Side-chain substitutions in an antibody against ribosomal protein uL24

The target was large ribosomal subunit protein uL24 from Sulfurisphaera tokodaii.

Target sequence: MVSHKPSKQRLLLYNLPKHQRHKLLTAKLSKELQQQYGIKRLAIRKGDTVKVMRGDKDVLNFEGKVVEVNRKTGRIAIEGLTRKKADGTPVYRWIHASKVIITKLDLSDAKRKEIIERKRKAREEYLKKKEQTTEAK

Starting antibody Fv, with its heavy chain (HC) and light chain (LC) each numbered sequentially: VH: QVQLVQSGAEVKKPGASVKVSCKAFGYTSRFYLIHWVRQAPGQGLEWVGWINFYSGGTNYAQKFQGRVTMTRDTSISTAYMELSRLRSDDTAVYYCARRKYVQLYLDIWGQGTMVTVSS VL: DIQMTQSPSSVSASVGDRVTIACRASESVYDELNWYQQRPGKAPQLLIYAANKLYSGVPSRFSGSGSGTDFTLTINSLQPEDFATYYCQQTYSPTGTFGGGTKLEIK

All structures were computer models, and all binding effects were predicted from them rather than measured.

The first design combined HC V102I with LC Y30K and, benchmarked against the starting sequence, ranked far lower for predicted binding. HC Ile102 kept valine's contacts with target Ile116 and Glu117 and also reached Tyr37 and Lys113. LC Tyr30 had rested on the target loop of Asp106, Leu107 and Ser108; lysine formed a salt bridge to Asp106 but left Leu107. Other losses included the salt bridge from LC Glu27 to target Lys104. Neither substitution could be blamed alone, and the start remained the parent sequence.

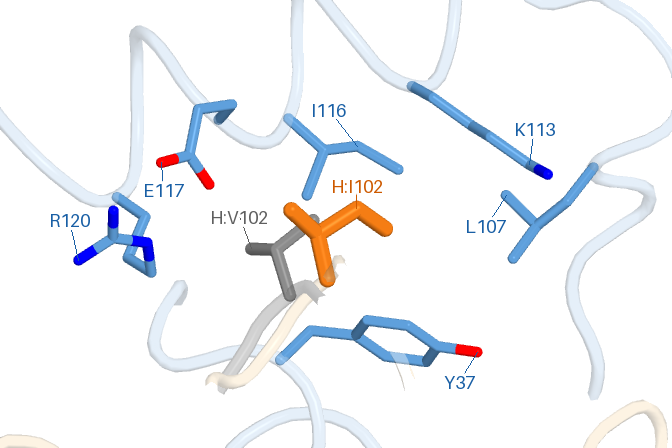
HC V102I, with the old side chain gray, the new one orange, and target residues including Tyr37, Lys113, Ile116 and Glu117 blue. These views use one predicted model apiece and draw its polar contacts as dashes; the discussion ignores those that don't recur across predictions.

The HC R99Q plus LC Y30D form of the binder was predicted to grip the target far less tightly. In the parent sequence, HC Arg99 lay against target Gln36 and hydrogen-bonded to its backbone. The variant could not be placed reliably, so its contacts were unknown. An aspartate at LC position 30 might have repelled target Asp106, but this was conjecture. Both substitutions were dropped.

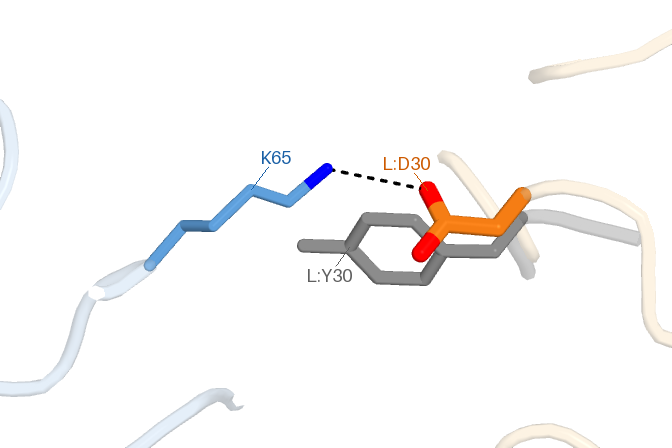
LC Y30D, with the old binder superimposed on the new pose and target Lys65 drawn.

LC Y30F, made alone, disfavored binding in the model. Phenylalanine still covered target Asp106, Leu107 and Ser108, although HC Ser55 lost its hydrogen bond to target Gln35 and LC Pro94 left target Glu32. The tyrosine hydroxyl seemed to matter, for reasons the local contacts did not explain. Tyrosine stayed.

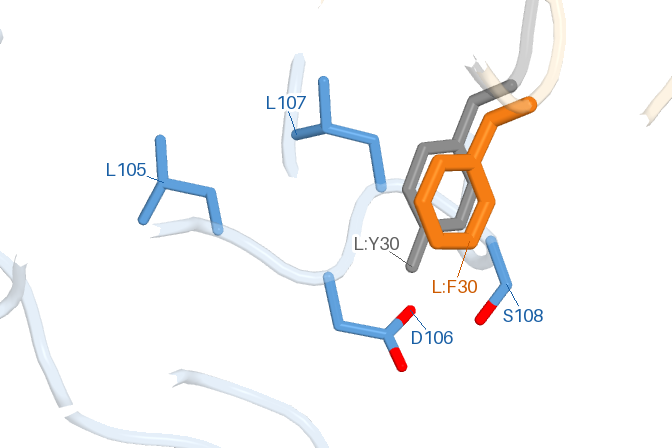
LC Y30F beside target Leu105, Asp106, Leu107 and Ser108.

The predicted outcome of LC E27D was no real change in binding. Glutamate had formed a salt bridge with target Lys104, which the shorter aspartate hardly reached. That bridge probably contributed little, as is common where water competes for charged groups, though new packing of LC Glu32 against target Lys113 may have compensated. The parent sequence was retained.

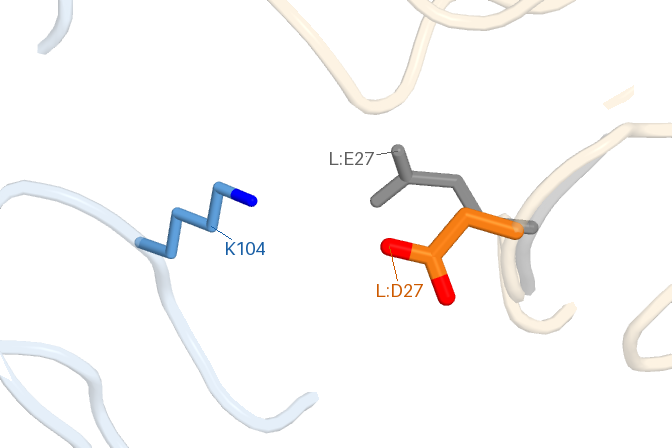
LC E27D beside target Lys104.

Carrying HC L104N, the modelled complex appeared more stable than that of the parent sequence. Leucine had packed against target Tyr37, whereas asparagine only brushed Gln36, Tyr37 and Lys113. LC Glu32 gained packing against target Lys113, while LC Asp31 lost its salt bridge to it. The contacts gave no clear explanation, but a small amide may have suited the polar neighbors better than leucine did. This design became the parent sequence.

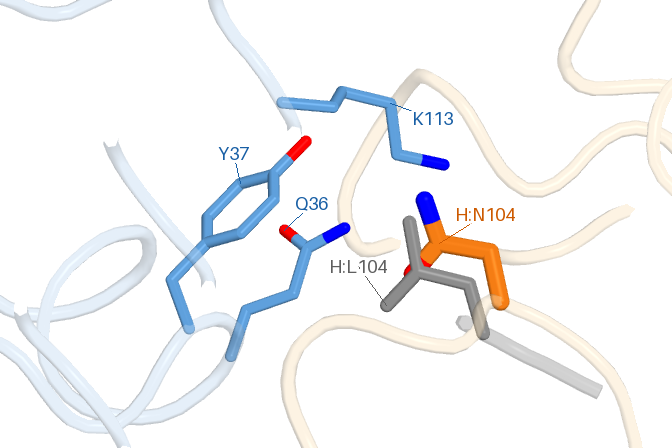
HC L104N among target Gln36, Tyr37 and Lys113.

Compared with this new parent sequence, the HC F31E variant ranked lower for predicted binding. Phenylalanine had lain along a target helix, against Glu124, Leu127 and Lys128. Glutamate kept the Leu127 contact and formed a salt bridge with target Arg123. The charge pair apparently could not replace a ring spread across the hydrocarbon parts of those side chains, and the substitution was discarded.

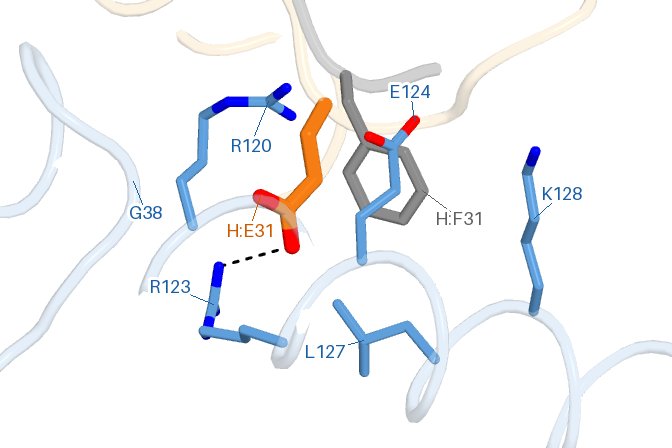
HC F31E near target Arg123, Glu124, Leu127 and Lys128.

With HC R99Q and LC Y30D, now on the HC L104N background, the binder was expected to hold the target far more loosely. Again no dependable placement emerged, leaving the fate of the contacts with target Gln36 and the Asp106 to Ser108 loop unknown. The two effects could not be separated, and neither substitution was kept.

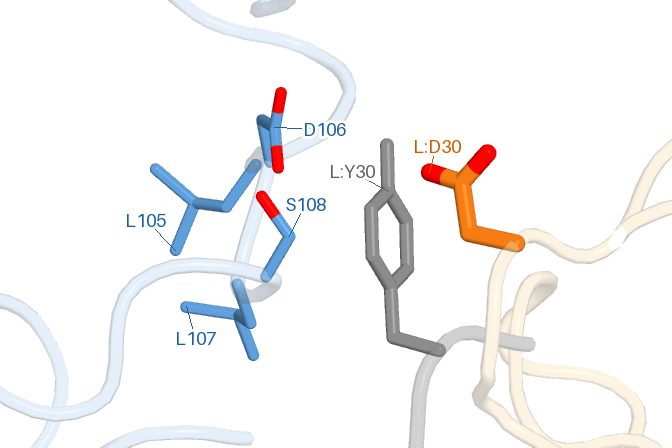
LC Y30D with target Leu105, Asp106, Leu107 and Ser108.

HC R99T slightly favored predicted binding. Threonine gave up arginine's hydrogen bond and packing with target Gln36 and made no lasting contact itself. However, HC Val102 gained a backbone-to-backbone hydrogen bond with Gln36, and HC Asn104 settled against the same residue. Removing the long side chain may have let the binder loop fit more closely. The result also suggested that losing arginine did not by itself explain the paired designs. HC R99T joined the parent sequence.

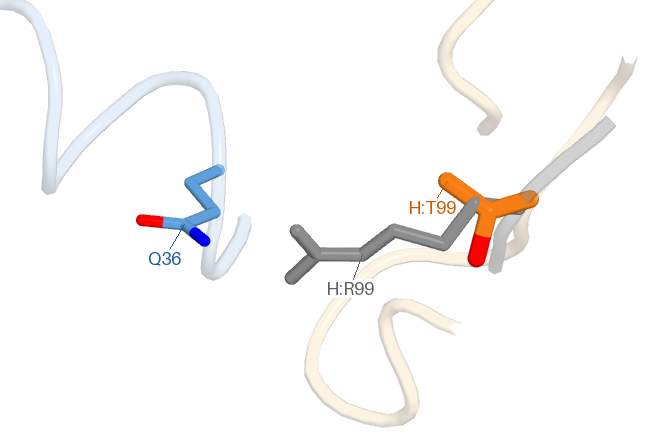
HC R99T near target Gln36.

The computed outcome of HC K100R was essentially unchanged binding. Neither lysine nor arginine engaged the target consistently, and the positive charge was conserved. HC Asn52 and HC Ser55 lost hydrogen bonds to target Gln35 without evident cost. Lysine was retained.

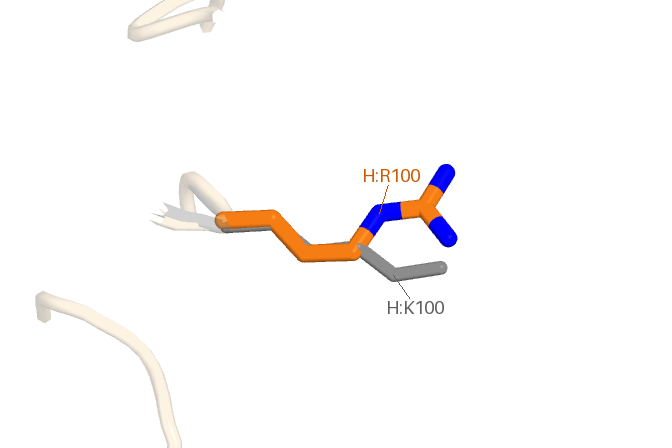
HC K100R, with no target residue near enough to draw.

Carrying LC Y30S, the predicted complex appeared less stable than that of the parent sequence. Serine only grazed target Leu107 and Ser108, where tyrosine had covered the loop, and LC Tyr92 also lost its packing against Leu107. Since phenylalanine had fallen short too, neither a ring nor a hydroxyl alone seemed sufficient here. Tyrosine again stayed.

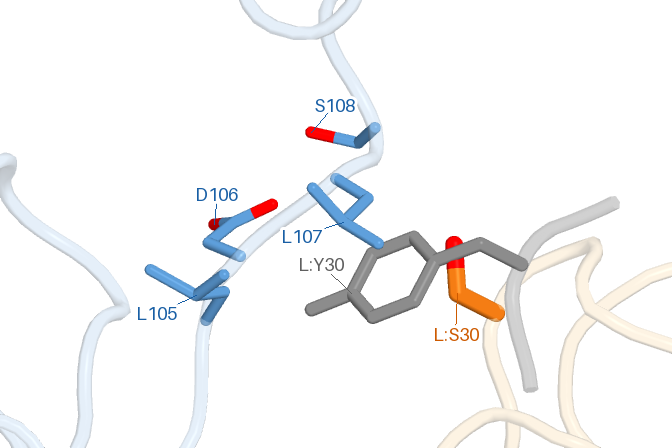
LC Y30S facing target Leu105, Asp106, Leu107 and Ser108.

Set against the parent sequence, the HC W50Q variant ranked about equally for predicted binding. Tryptophan had leaned on target Gln35, while glutamine made only glancing contact with Gln35 and Gln36. HC Val102 lost its backbone bond to target Gln36, but new packing of HC Asn59 against target Glu32 and LC Pro94 against Gln36 may have offset the losses. The large ring seemed dispensable, though the substitution was not adopted.

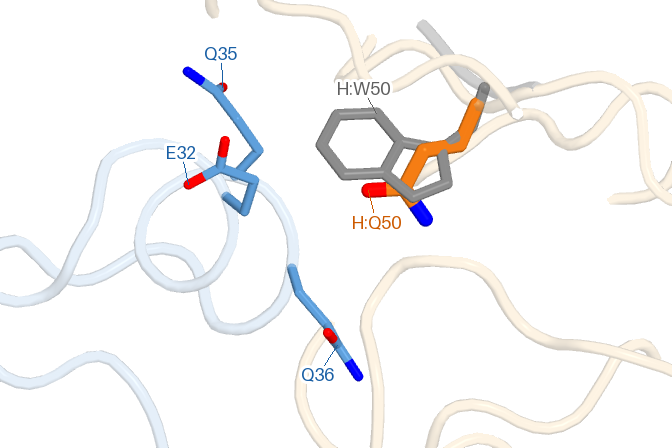
HC W50Q near target Glu32, Gln35 and Gln36.

The LC D31N plus LC G96S form was predicted to grip the target slightly more tightly. Neither position made persistent target contact before or after, LC Asp31 having already lost its salt bridge, so the contacts did not explain the gain. Removing a charge or restraining a flexible glycine site might have helped indirectly, but neither substitution was tested alone. Both entered the parent sequence.

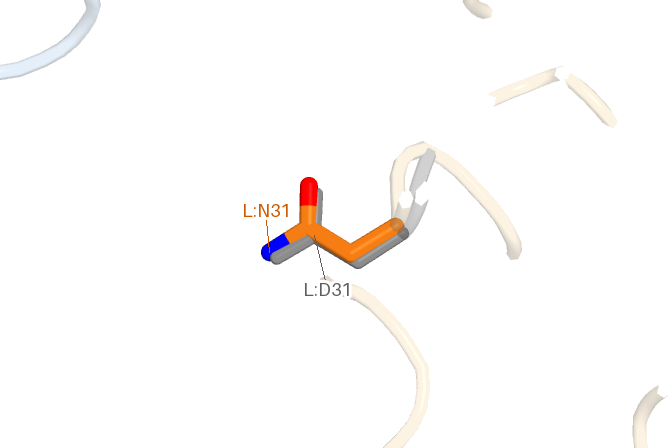
LC D31N, with no target residue within drawing range.

The modelled outcome of HC Y101D with LC Y30W was no appreciable change in binding. HC Tyr101 had packed against target Tyr37, Gly38 and Arg120, whereas aspartate merely skimmed Glu117 and Arg120. LC Trp30 preserved the contacts with target Asp106, Leu107 and Ser108, consistent with a preference for a large ring bearing a polar group. Both substitutions might have been neutral, or one might have masked the other. Neither was carried forward.

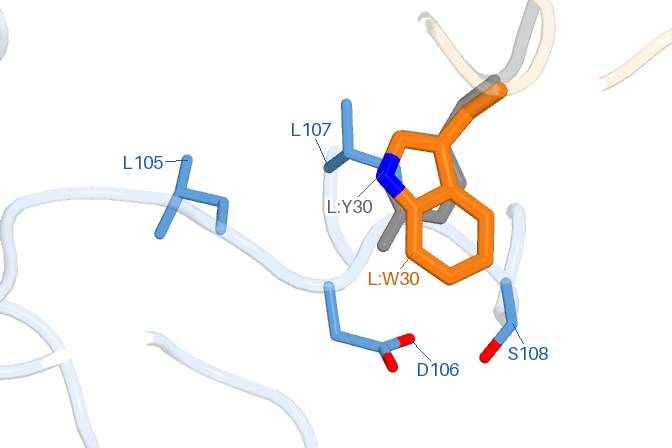
LC Y30W alongside target Leu105, Asp106, Leu107 and Ser108.

Carrying HC F31S, the computed complex appeared less stable than that of the parent sequence. Serine lost the packing against target Glu124, Leu127 and Lys128 and made only faint contact with Arg120 and Glu124. HC Val102 also lost its backbone hydrogen bonds to target Gln36 and Lys113. As with glutamate, a polar side chain seemed a poor replacement for the broad ring, and phenylalanine stayed.

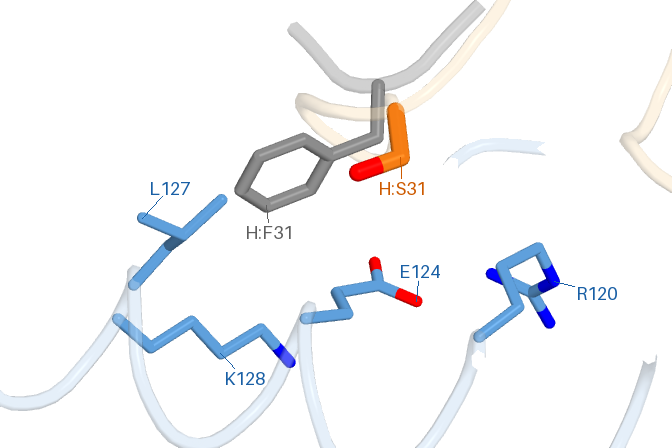
HC F31S near target Arg120, Glu124, Leu127 and Lys128.

The best design overall carried HC L104N, HC R99T, LC D31N and LC G96S. It ranked far above the start for predicted binding, and its interface was modelled with confidence.

Final sequence: VH: QVQLVQSGAEVKKPGASVKVSCKAFGYTSRFYLIHWVRQAPGQGLEWVGWINFYSGGTNYAQKFQGRVTMTRDTSISTAYMELSRLRSDDTAVYYCARTKYVQNYLDIWGQGTMVTVSS VL: DIQMTQSPSSVSASVGDRVTIACRASESVYNELNWYQQRPGKAPQLLIYAANKLYSGVPSRFSGSGSGTDFTLTINSLQPEDFATYYCQQTYSPTSTFGGGTKLEIK

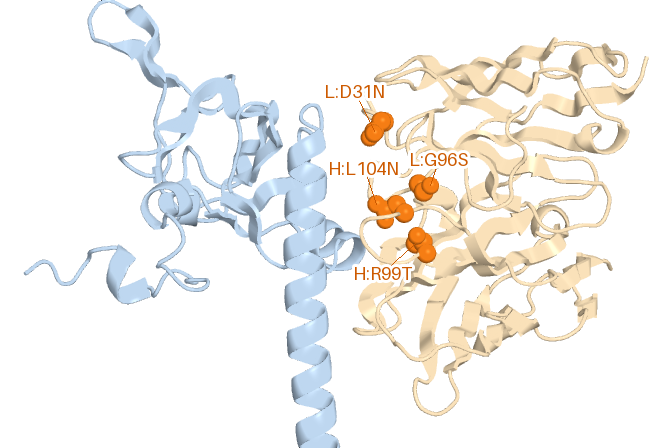
The whole final complex, with the target pale blue, the binder pale orange and the substituted side chains as orange spheres.

Against this target, the predictions favored aromatic coverage of two patches: HC Phe31 on the target helix bearing Glu124, Leu127 and Lys128, and LC Tyr30 on the target loop around Leu107, alongside the untested LC Tyr92. Near target Gln36 and Tyr37, they favored the compact, polar HC Asn104 and, slightly, HC Thr99, with HC Val102 supplying packing and backbone hydrogen bonds. LC Asn31 and LC Ser96 were slightly favored as a pair, while HC positions 50 and 100 and LC position 27 tolerated the substitutions tried. The predictions argued against replacing HC Phe31 with a small or acidic residue, stripping LC Tyr30 of its ring or hydroxyl, or giving up either residue's packing for a salt bridge.